# Questions at a Ferredoxin Surface: VH and VL Mutations, One Variant at a Time

The target is a bacterial ferredoxin, a small iron–sulfur protein that carries electrons. The binder is an antibody Fv, a VH domain paired with a VL domain. All structures and outcomes here are computed predictions, not laboratory measurements.

The chemical problem is a mixed surface. Helices present acidic and basic side chains beside small, greasy ones, and a neighbouring loop offers exposed backbone. A binder has to answer charge, fill shallow hollows and satisfy polar backbone groups, all at once.

Target sequence: MKYKKHVFICTNDKPAPKKCCGSEKGMELVEAFKASLTEKGLQKEIRAQRAGCLDTCAFGPSVVVYPEGIFYGKVTPEDVEEIVNEHLINDKPVDRLKLDF

Starting design: VH: EVQLVESGGGLVQPGGSLRLSCAASGYTYNNAMTHWVRQAPGKGLEWIGGINAQLGSEIFSPKFKGRFTISADTSKNTAYLQMNSLRAEDTAVYYCARRDYSEKSYYWGQGTLVTVSS VL: DIQMTQSPSSLSASVGDRVTITCRASSSEVYSLVHWYQQKPGKAPKLLIYSASTLASGVPSRFSGSRSGTDFTLTISSLQPEDFATYYCQQYASGYTFGQGTKVEIK

Co-folded model of the target and the binder:
Amino acid sequence: MKYKKHVFICTNDKPAPKKCCGSEKGMELVEAFKASLTEKGLQKEIRAQRAGCLDTCAFGPSVVVYPEGIFYGKVTPEDVEEIVNEHLINDKPVDRLKLDF
Amino acid sequence: EVQLVESGGGLVQPGGSLRLSCAASGYTYNNAMTHWVRQAPGKGLEWIGGINAQLGSEIFSPKFKGRFTISADTSKNTAYLQMNSLRAEDTAVYYCARRDYSEKSYYWGQGTLVTVSS
Amino acid sequence: DIQMTQSPSSLSASVGDRVTITCRASSSEVYSLVHWYQQKPGKAPKLLIYSASTLASGVPSRFSGSRSGTDFTLTISSLQPEDFATYYCQQYASGYTFGQGTKVEIK
């Protein structure tokens, strides 16, 4: 595979009365993941990118990591470093954020 | 407090080799990229490459891959730039720089001059 | 790697002037991953702005950065004598490439 891990960040936007991922909050996460990866020199091995709806809007902002297919919900920019270090580098999912379906 | 000190610059003949050192002190974490950047006299900044010694990852500008290599010794908290087959156009001040994403800090050394001349 | 095209290459301005410097990224994959640096003669570069618009610690508020698509702007709202320097943008989304630099001279 071209990337050892692939991170998709929901940037789906919903009408104002509901709070969900949101395009601004989702893009803030995309940039945080990419900044952390580039500062570590991992951008050619691990990719983080925006995505549309991940069908997890109730738990937004949401993120999925492949190849494991692990979904995280209510992710904040402050959680990004932990996800990068624990899951993306060390293959240890961050259980407190994990969504169970 | 984080400090970076480059050393190993000097005068070298065309075709020669030189190894530069970037010694770091005051780090709280060793999981950041150390970059090498050069600046020819009167010219702009040029990124050469970088290494994250803890993760074993390295990235080069395509321009320098093959002639230059980057390595690190984590026990000495030092990064190295090995330069081979030097040419006159490699004459520059060579800086190392380090950014730690979690600290919002950005540190540069003072630079070391490399002169490639007959 | 993403290239940064910086303009102008030099400018002259008076104390108190508003100064604007621009960089254009060759790809939208740059997002906001752009830094701005100030470099004075004989010195290492100093970080002014990180992530396109965030002011680095200890940098005066007359400096600001903005992004519109792939265009990035550094603004000095009221030029001071100590702002005489060369300014560089740098993208760090793909590679770590610098713009060509802008020399700001005070009249």

Residues are numbered sequentially along each chain, not by an antibody scheme. The site centres on target helix residues Glu31, Lys34, Ala35, Thr38, Glu39 and Lys40, and on the loop from Gly41 to Lys44. The starting design is the first working design, and each variant is compared with the working design of that moment.

## 1. VH Ile59 and VL Ser32

Q: What happens with proline in place of VH Ile59 and glutamine in place of VL Ser32? Ile59, in CDR-H2, only grazes target Gly41 and Gln43. Ser32, in CDR-L1, hydrogen-bonds to target Glu31.

A: The pair is predicted to be strongly damaging, so the working design stays as it is. The model gives no reliable placement for the variant, so new contacts cannot be read. Proline is rigid and glutamine is longer than serine; either may be at fault, and this variant cannot say which.

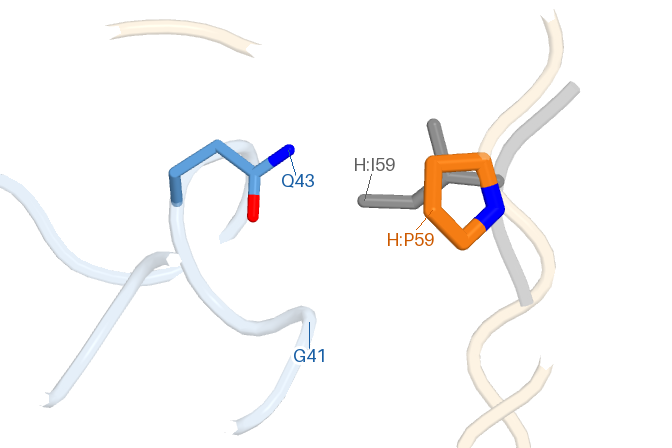
Close-up of VH proline (orange) in place of Ile59 (gray), with target residues Gly41 and Gln43 in blue. Dashes in these pictures mark polar contacts in a single prediction; the discussion ignores those that don't recur across predictions.

## 2. VL Tyr92 and VL Ser94

Q: What do leucine in place of VL Tyr92 and aspartate in place of VL Ser94 do? Both positions are in CDR-L3. Tyr92 lies against target Ala35, and its backbone hydrogen-bonds to target Thr38. Ser94 has no steady target contact.

A: Together the mutations are predicted to be advantageous, and the variant becomes the working design. Leu92 itself makes only light contact with target Thr38, Glu39 and Gln43, and Asp94 still has no steady partner. The visible gains are elsewhere: VH Tyr106 now hydrogen-bonds to target Glu39 and rests against it, and VL His35 also hydrogen-bonds to Glu39. In exchange, VH Ser57 loses its bond to the backbone of target Lys40, and VH Tyr101 leaves target Glu39 and Glu81. Perhaps the smaller leucine lets neighbours settle around Glu39, but the contacts do not settle the matter or divide the credit.

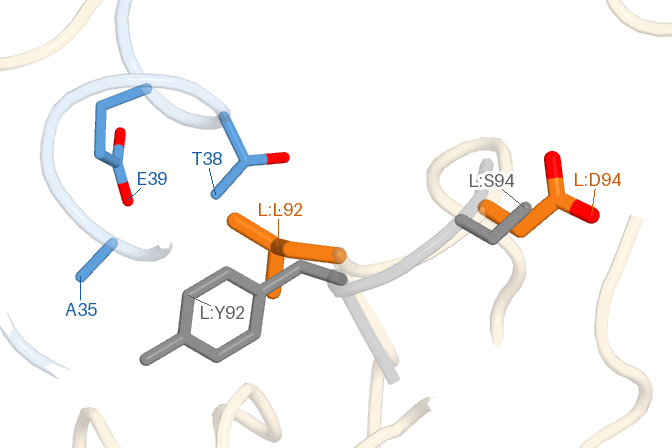
Close-up of VL leucine in place of Tyr92 and aspartate in place of Ser94, with target residues Ala35, Thr38 and Glu39.

## 3. VH Met33 and VL Tyr31

Q: Can serine stand in place of both VH Met33 and VL Tyr31? Met33, in CDR-H1, pairs backbone to backbone with target Glu39 and covers target Lys40 and Gly41. Tyr31, in CDR-L1, spreads over target Met27, Glu31 and Lys34.

A: Predicted affinity is much lower, and the working design is kept. The serines do find partners: Ser33 hydrogen-bonds to the backbone of target Glu39 and touches Lys40, while Ser31 hydrogen-bonds to target Glu31. VH Asn52 and Gln54 also pick up contacts with target Leu42, Ile89 and Asn90, though VL Ser32 loses its bond to Glu31. A likely reason is lost packing, since two large side chains become small ones. Which loss matters more is not resolved.

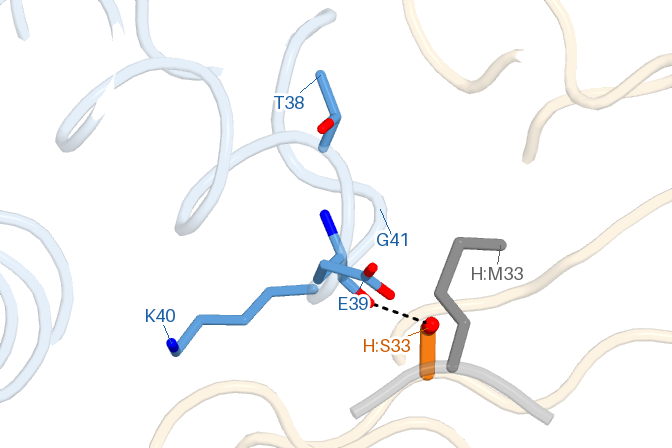
Close-up of VH serine in place of Met33, with target residues Thr38, Glu39, Lys40 and Gly41.

## 4. VH Tyr101

Q: What if glycine takes the place of VH Tyr101? In the working design this CDR-H3 tyrosine hydrogen-bonds to target Lys40.

A: The mutation is predicted to be tolerated, with affinity about level, and the working design does not change. Gly101 has no side chain and no steady target contact. VH Arg99 now lies against target Glu39, while VH Tyr106 stops packing there and VL His35 loses its hydrogen bond to the same residue. The tyrosine's contact with Lys40 therefore seems to contribute little, or else the rearrangement around Glu39 makes up for it.

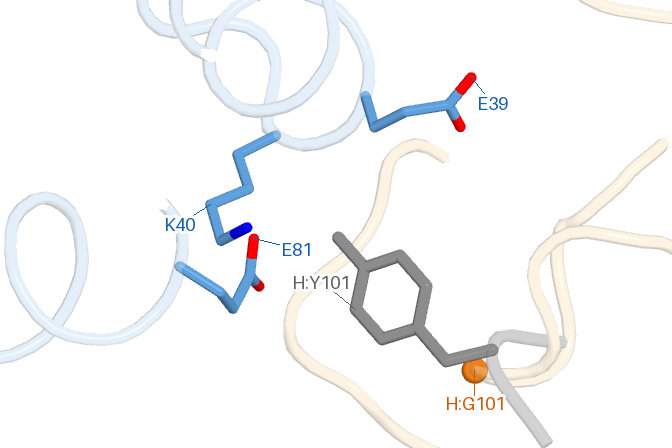
Close-up of VH glycine in place of Tyr101, with target residues Glu39, Lys40 and Glu81.

## 5. VH Tyr106 and VL Tyr96

Q: Can two tyrosines go at once, with asparagine in place of VH Tyr106 and leucine in place of VL Tyr96? Tyr106, in CDR-H3, hydrogen-bonds to target Glu39 and packs against it. Tyr96, in CDR-L3, hydrogen-bonds to the backbone of target Thr38 and to target Gln43.

A: This variant is predicted to be badly damaging, and the working design stands. No dependable arrangement emerges, so the new side chains' contacts are unknown. Both mutations remove an aromatic ring, and leucine also removes a polar group, which may explain the drop. The pair does not show which tyrosine matters.

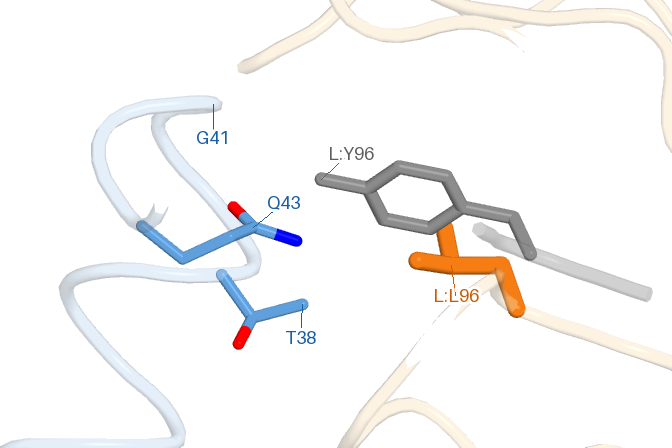
Close-up of VL leucine in place of Tyr96, with target residues Thr38, Gly41 and Gln43.

## 6. VH Asn52 and VH Ser57

Q: How does CDR-H2 respond to tryptophan in place of VH Asn52 and isoleucine in place of VH Ser57? Asn52 hydrogen-bonds to the backbone of target Lys40, and Ser57 to the backbone of target Gly41.

A: Predicted affinity falls steeply, and the working design is retained. The modelled complex is too uncertain to yield contacts. Two small polar side chains facing target backbone become bulky ones, and isoleucine cannot hydrogen-bond through its side chain. That is a plausible cause, though the two mutations are not separated.

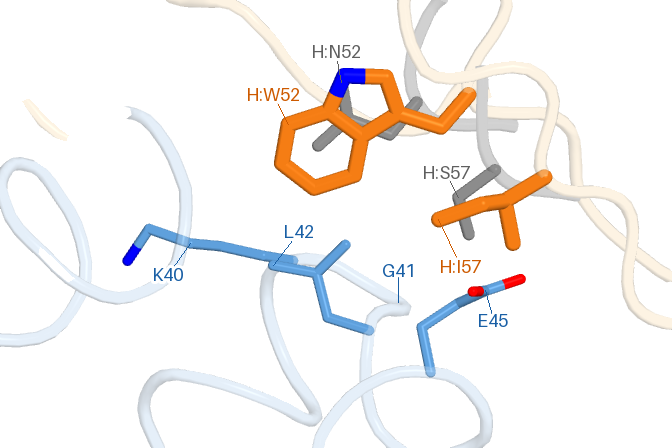
Close-up of VH tryptophan in place of Asn52 and isoleucine in place of Ser57, with target residues Lys40, Gly41, Leu42 and Glu45.

## 7. VH Asn52 and VL Tyr96

Q: Does lysine work in place of both VH Asn52 and VL Tyr96? As before, Asn52 bonds to the backbone of target Lys40, and Tyr96 to the backbone of Thr38 and to Gln43.

A: The double mutation is predicted to be severely damaging, leaving the working design in place. Again the model does not settle on a trustworthy complex. Lysine at position 52 brings positive charge near target Lys40, and lysine at 96 lacks an aromatic ring; either could contribute.

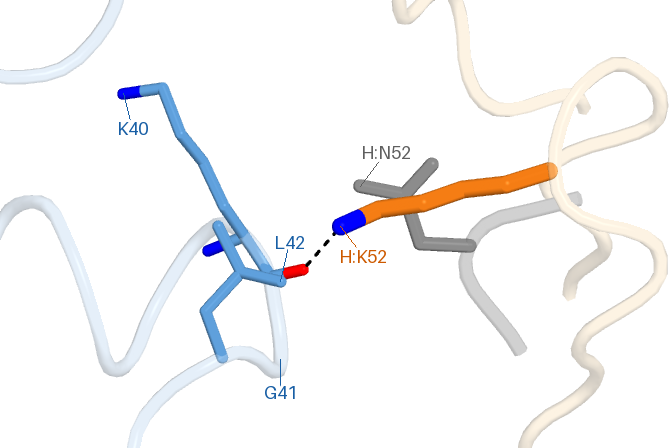
Close-up of VH lysine in place of Asn52, with target residues Lys40, Gly41 and Leu42.

## 8. VH Asn52 and VL Tyr31

Q: What about glutamine in place of both VH Asn52 and VL Tyr31? Asn52 holds the backbone of target Lys40, while Tyr31 covers target Met27, Glu31 and Lys34.

A: The variant is predicted to be tolerated, roughly matching the working design, which is not replaced. Gln52 now rests against target Leu42, and Gln31 both hydrogen-bonds to target Glu31 and packs against it. The binder also shifts on the target. VH Leu55 trades Ile89 for Ile46 and a backbone hydrogen bond to Lys4, and VH Ser57 reaches Glu45, while VH Met33 and Tyr106 lose their hydrogen bonds with Glu39. Polar glutamine can evidently be accommodated here in the model, but perhaps only because the whole binder moves.

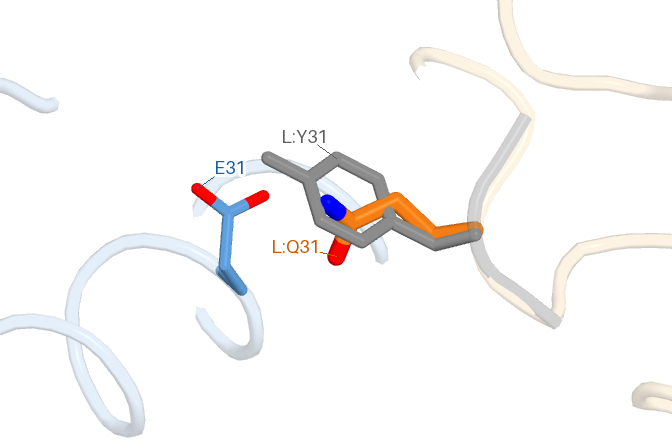
Close-up of VL glutamine in place of Tyr31, with the old binder laid onto the new pose and target residue Glu31 drawn.

## 9. VL Tyr96 to glutamine

Q: Is polarity enough at VL position 96? Here glutamine alone goes in place of Tyr96, which hydrogen-bonds to the backbone of target Thr38 and to target Gln43.

A: The single mutation is predicted to be highly damaging, and the working design holds. No reliable placement comes out of the model. Glutamine can hydrogen-bond but has no aromatic ring, so polarity by itself appears insufficient.

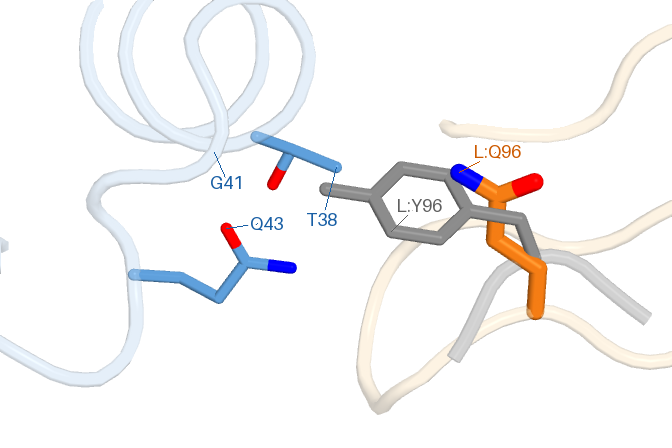
Close-up of VL glutamine in place of Tyr96, with target residues Thr38, Gly41 and Gln43.

## 10. VH Met33 and VL Tyr96

Q: What follows from tyrosine in place of VH Met33 and phenylalanine in place of VL Tyr96? Met33 pairs with the backbone of target Glu39 and covers Lys40 and Gly41. Tyr96 makes its hydrogen bonds to Thr38 and Gln43.

A: Predicted affinity is far lower, so the working design carries on unchanged. The interface cannot be modelled with confidence. Phenylalanine keeps the ring but loses the hydroxyl, which may matter where tyrosine hydrogen-bonds. The larger residue at VH position 33 is an equally open suspect.

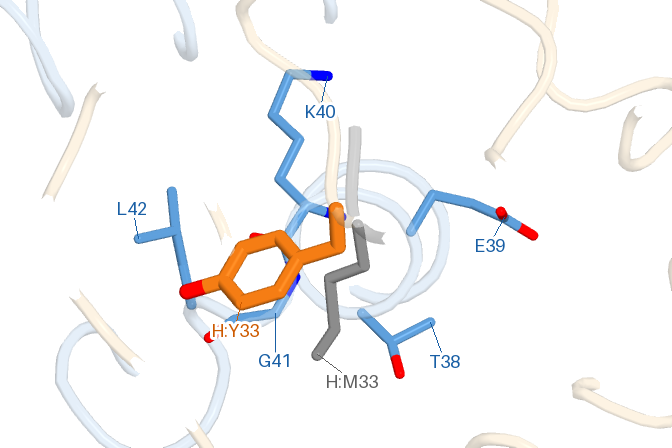
Close-up of VH tyrosine in place of Met33, laid onto the earlier design's pose, with target residues Thr38, Glu39, Lys40, Gly41 and Leu42.

## 11. VL Tyr96 to leucine

Q: What does leucine in place of VL Tyr96 do without a companion mutation? The tyrosine's bonds to the backbone of target Thr38 and to Gln43 are again at stake.

A: Alone, it is predicted to be strongly damaging, and the working design remains. Leu96 has no steady target contact. VH Met33 and Arg99 gain packing on target Glu39, and the backbone of VL Ser32 hydrogen-bonds to Glu31, yet these do not compensate. Leucine's side chain cannot hydrogen-bond, which fits the loss. This mutation is therefore enough to spoil the earlier pair with VH Tyr106, whose own role stays open.

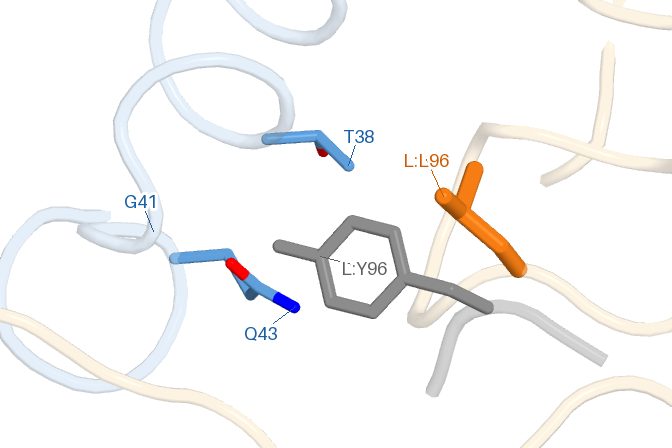
Close-up of VL leucine in place of Tyr96 as a single mutation, with target residues Thr38, Gly41 and Gln43.

## 12. VH Tyr101 and VL Leu33

Q: How do asparagine in place of VH Tyr101 and tyrosine in place of VL Leu33 fare? Tyr101 hydrogen-bonds to target Lys40. Leu33, in CDR-L1, nestles against target Lys34 and Ala35.

A: The pair is predicted to be very damaging, and the working design is kept. Asn101 has no steady contact, but VL Tyr33 gains several: it hydrogen-bonds to the backbone of target Val30 and Glu31 and packs against Glu31, Lys34 and Ala35. VH Ile59 and Arg99 also gain packing, on Gln43 and Glu39. More contacts accompany a worse prediction, so the contacts do not explain it. The bulk of Tyr33 is one suspect, as glycine at VH position 101 is tolerated, but asparagine there is not tested alone.

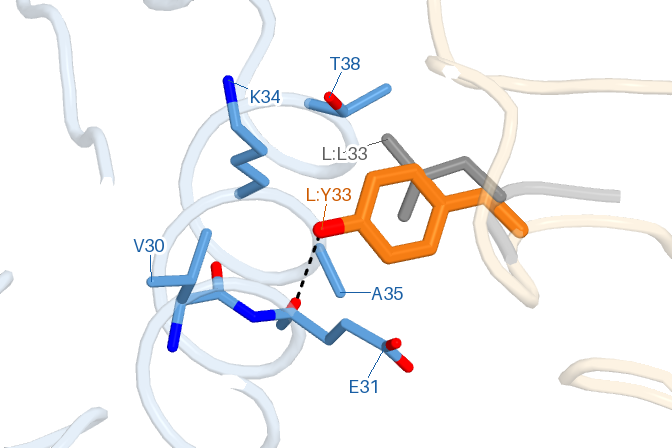
Close-up of VL tyrosine in place of Leu33, with target residues Val30, Glu31, Lys34, Ala35 and Thr38.

## 13. VH Arg99

Q: What if asparagine goes in place of VH Arg99? This CDR-H3 arginine forms a salt bridge with target Glu39.

A: The mutation is predicted to be advantageous, and this variant becomes the working design. Asn99 gives up the salt bridge but still packs against Glu39. Nearby, VH Tyr101 now rests on target Ser36 and Glu81, and VL Tyr50 hydrogen-bonds to Glu39. The shorter, neutral side chain may leave room for these neighbours.

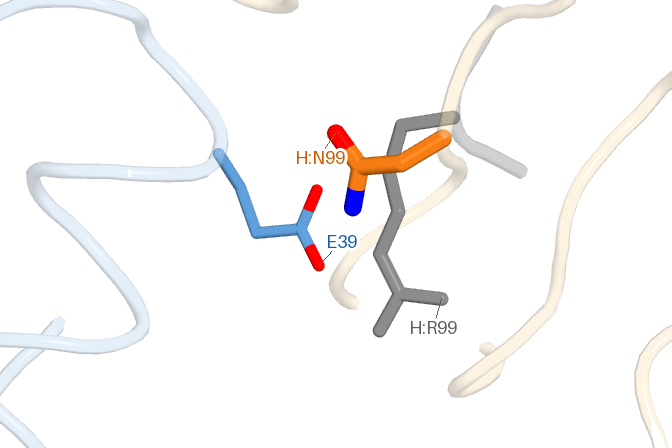
Close-up of VH asparagine in place of Arg99, with target residue Glu39.

## 14. VH Leu55 and VH Ile59

Q: Can CDR-H2 take glutamine in place of VH Leu55 and threonine in place of VH Ile59? Leu55 packs on target Leu42 and Ile89, and Ile59 on target Gly41.

A: Both together are predicted to be tolerated, with no clear change, so the working design stays. Gln55 keeps Leu42 but not Ile89, and Thr59 only brushes target Lys44. VH Ser57 gains a hydrogen bond to Glu45, and VL Tyr96 packs on Thr38. These new contacts may offset the lost greasy ones.

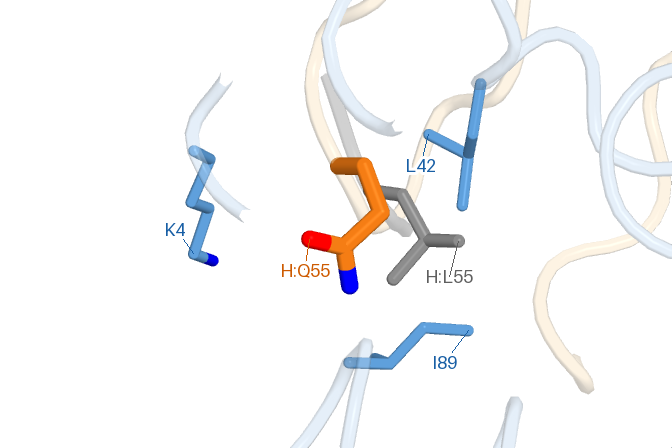
Close-up of VH glutamine in place of Leu55, with target residues Lys4, Leu42 and Ile89.

## 15. VL Tyr96 to valine

Q: Does valine serve in place of VL Tyr96? In the current working design, the tyrosine hydrogen-bonds to both the backbone and side chain of target Thr38, and to Gln43.

A: It is predicted to be severely damaging, and the working design is unchanged. Val96 has no steady target contact. VH Tyr101 gains packing on Ala35, but VL His35 and Tyr50 lose their hydrogen bonds to Glu39. Valine is smaller than tyrosine, and its side chain cannot hydrogen-bond, which probably accounts for much of the loss.

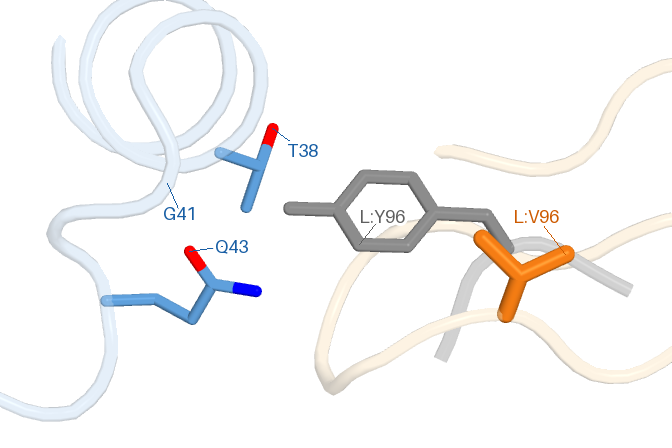
Close-up of VL valine in place of Tyr96, with target residues Thr38, Gly41 and Gln43.

## The best design

Q: Which design finishes best?

A: The working design from the Arg99 variant does. It carries VL leucine in place of Tyr92, VL aspartate in place of Ser94 and VH asparagine in place of Arg99. Its predicted affinity is far higher than that of the starting design.

Final design: VH: EVQLVESGGGLVQPGGSLRLSCAASGYTYNNAMTHWVRQAPGKGLEWIGGINAQLGSEIFSPKFKGRFTISADTSKNTAYLQMNSLRAEDTAVYYCARNDYSEKSYYWGQGTLVTVSS VL: DIQMTQSPSSLSASVGDRVTITCRASSSEVYSLVHWYQQKPGKAPKLLIYSASTLASGVPSRFSGSRSGTDFTLTISSLQPEDFATYYCQQLADGYTFGQGTKVEIK

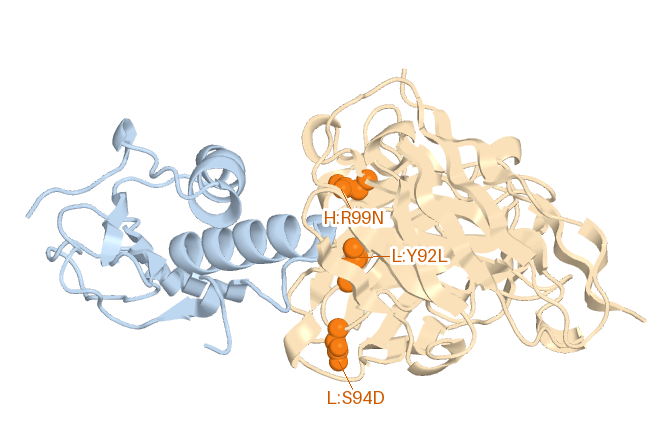
The whole final complex, with the target in pale blue, the binder in pale orange, and the side chains that differ from the start as orange spheres.

## What this target wants from a binder

Q: What do the predictions favor at this site?

A: Most clearly, they favor tyrosine at VL position 96, bonded to target Thr38 and Gln43. Leucine, glutamine and valine each fail there alone; lysine and phenylalanine fail only in pairs, so their case is weaker.

Around target Glu39, the predictions favor several polar and aromatic neighbours over a single salt bridge. Asparagine at VH position 99 does better than arginine, with VH Tyr106, VL His35 and VL Tyr50 all bonding to Glu39. Keeping Tyr106 is prudent, though its replacement is never tested alone. VH position 101 can lose its side chain at little predicted cost, at least while Arg99 is present.

Facing the backbone of target Lys40 and Gly41, small polar residues at VH positions 52 and 57 look suitable. Glutamine at 52 is tolerated with a shifted pose, while tryptophan and lysine appear only in failing pairs. Methionine at VH position 33 is the safest choice seen, again with only paired evidence. The edge near Leu42 and Ile89 is more forgiving, accepting glutamine at VH position 55 alongside threonine at 59.

Over target Glu31, Lys34 and Ala35, the predictions support Tyr31 and Leu33 in VL; glutamine at 31 is also tolerated, and tyrosine at 33 is doubtful. At VL positions 92 and 94, leucine and aspartate are favored as a pair. The wider caution is to avoid counting contacts as proof, because a variant can gain several and still be predicted to bind worse.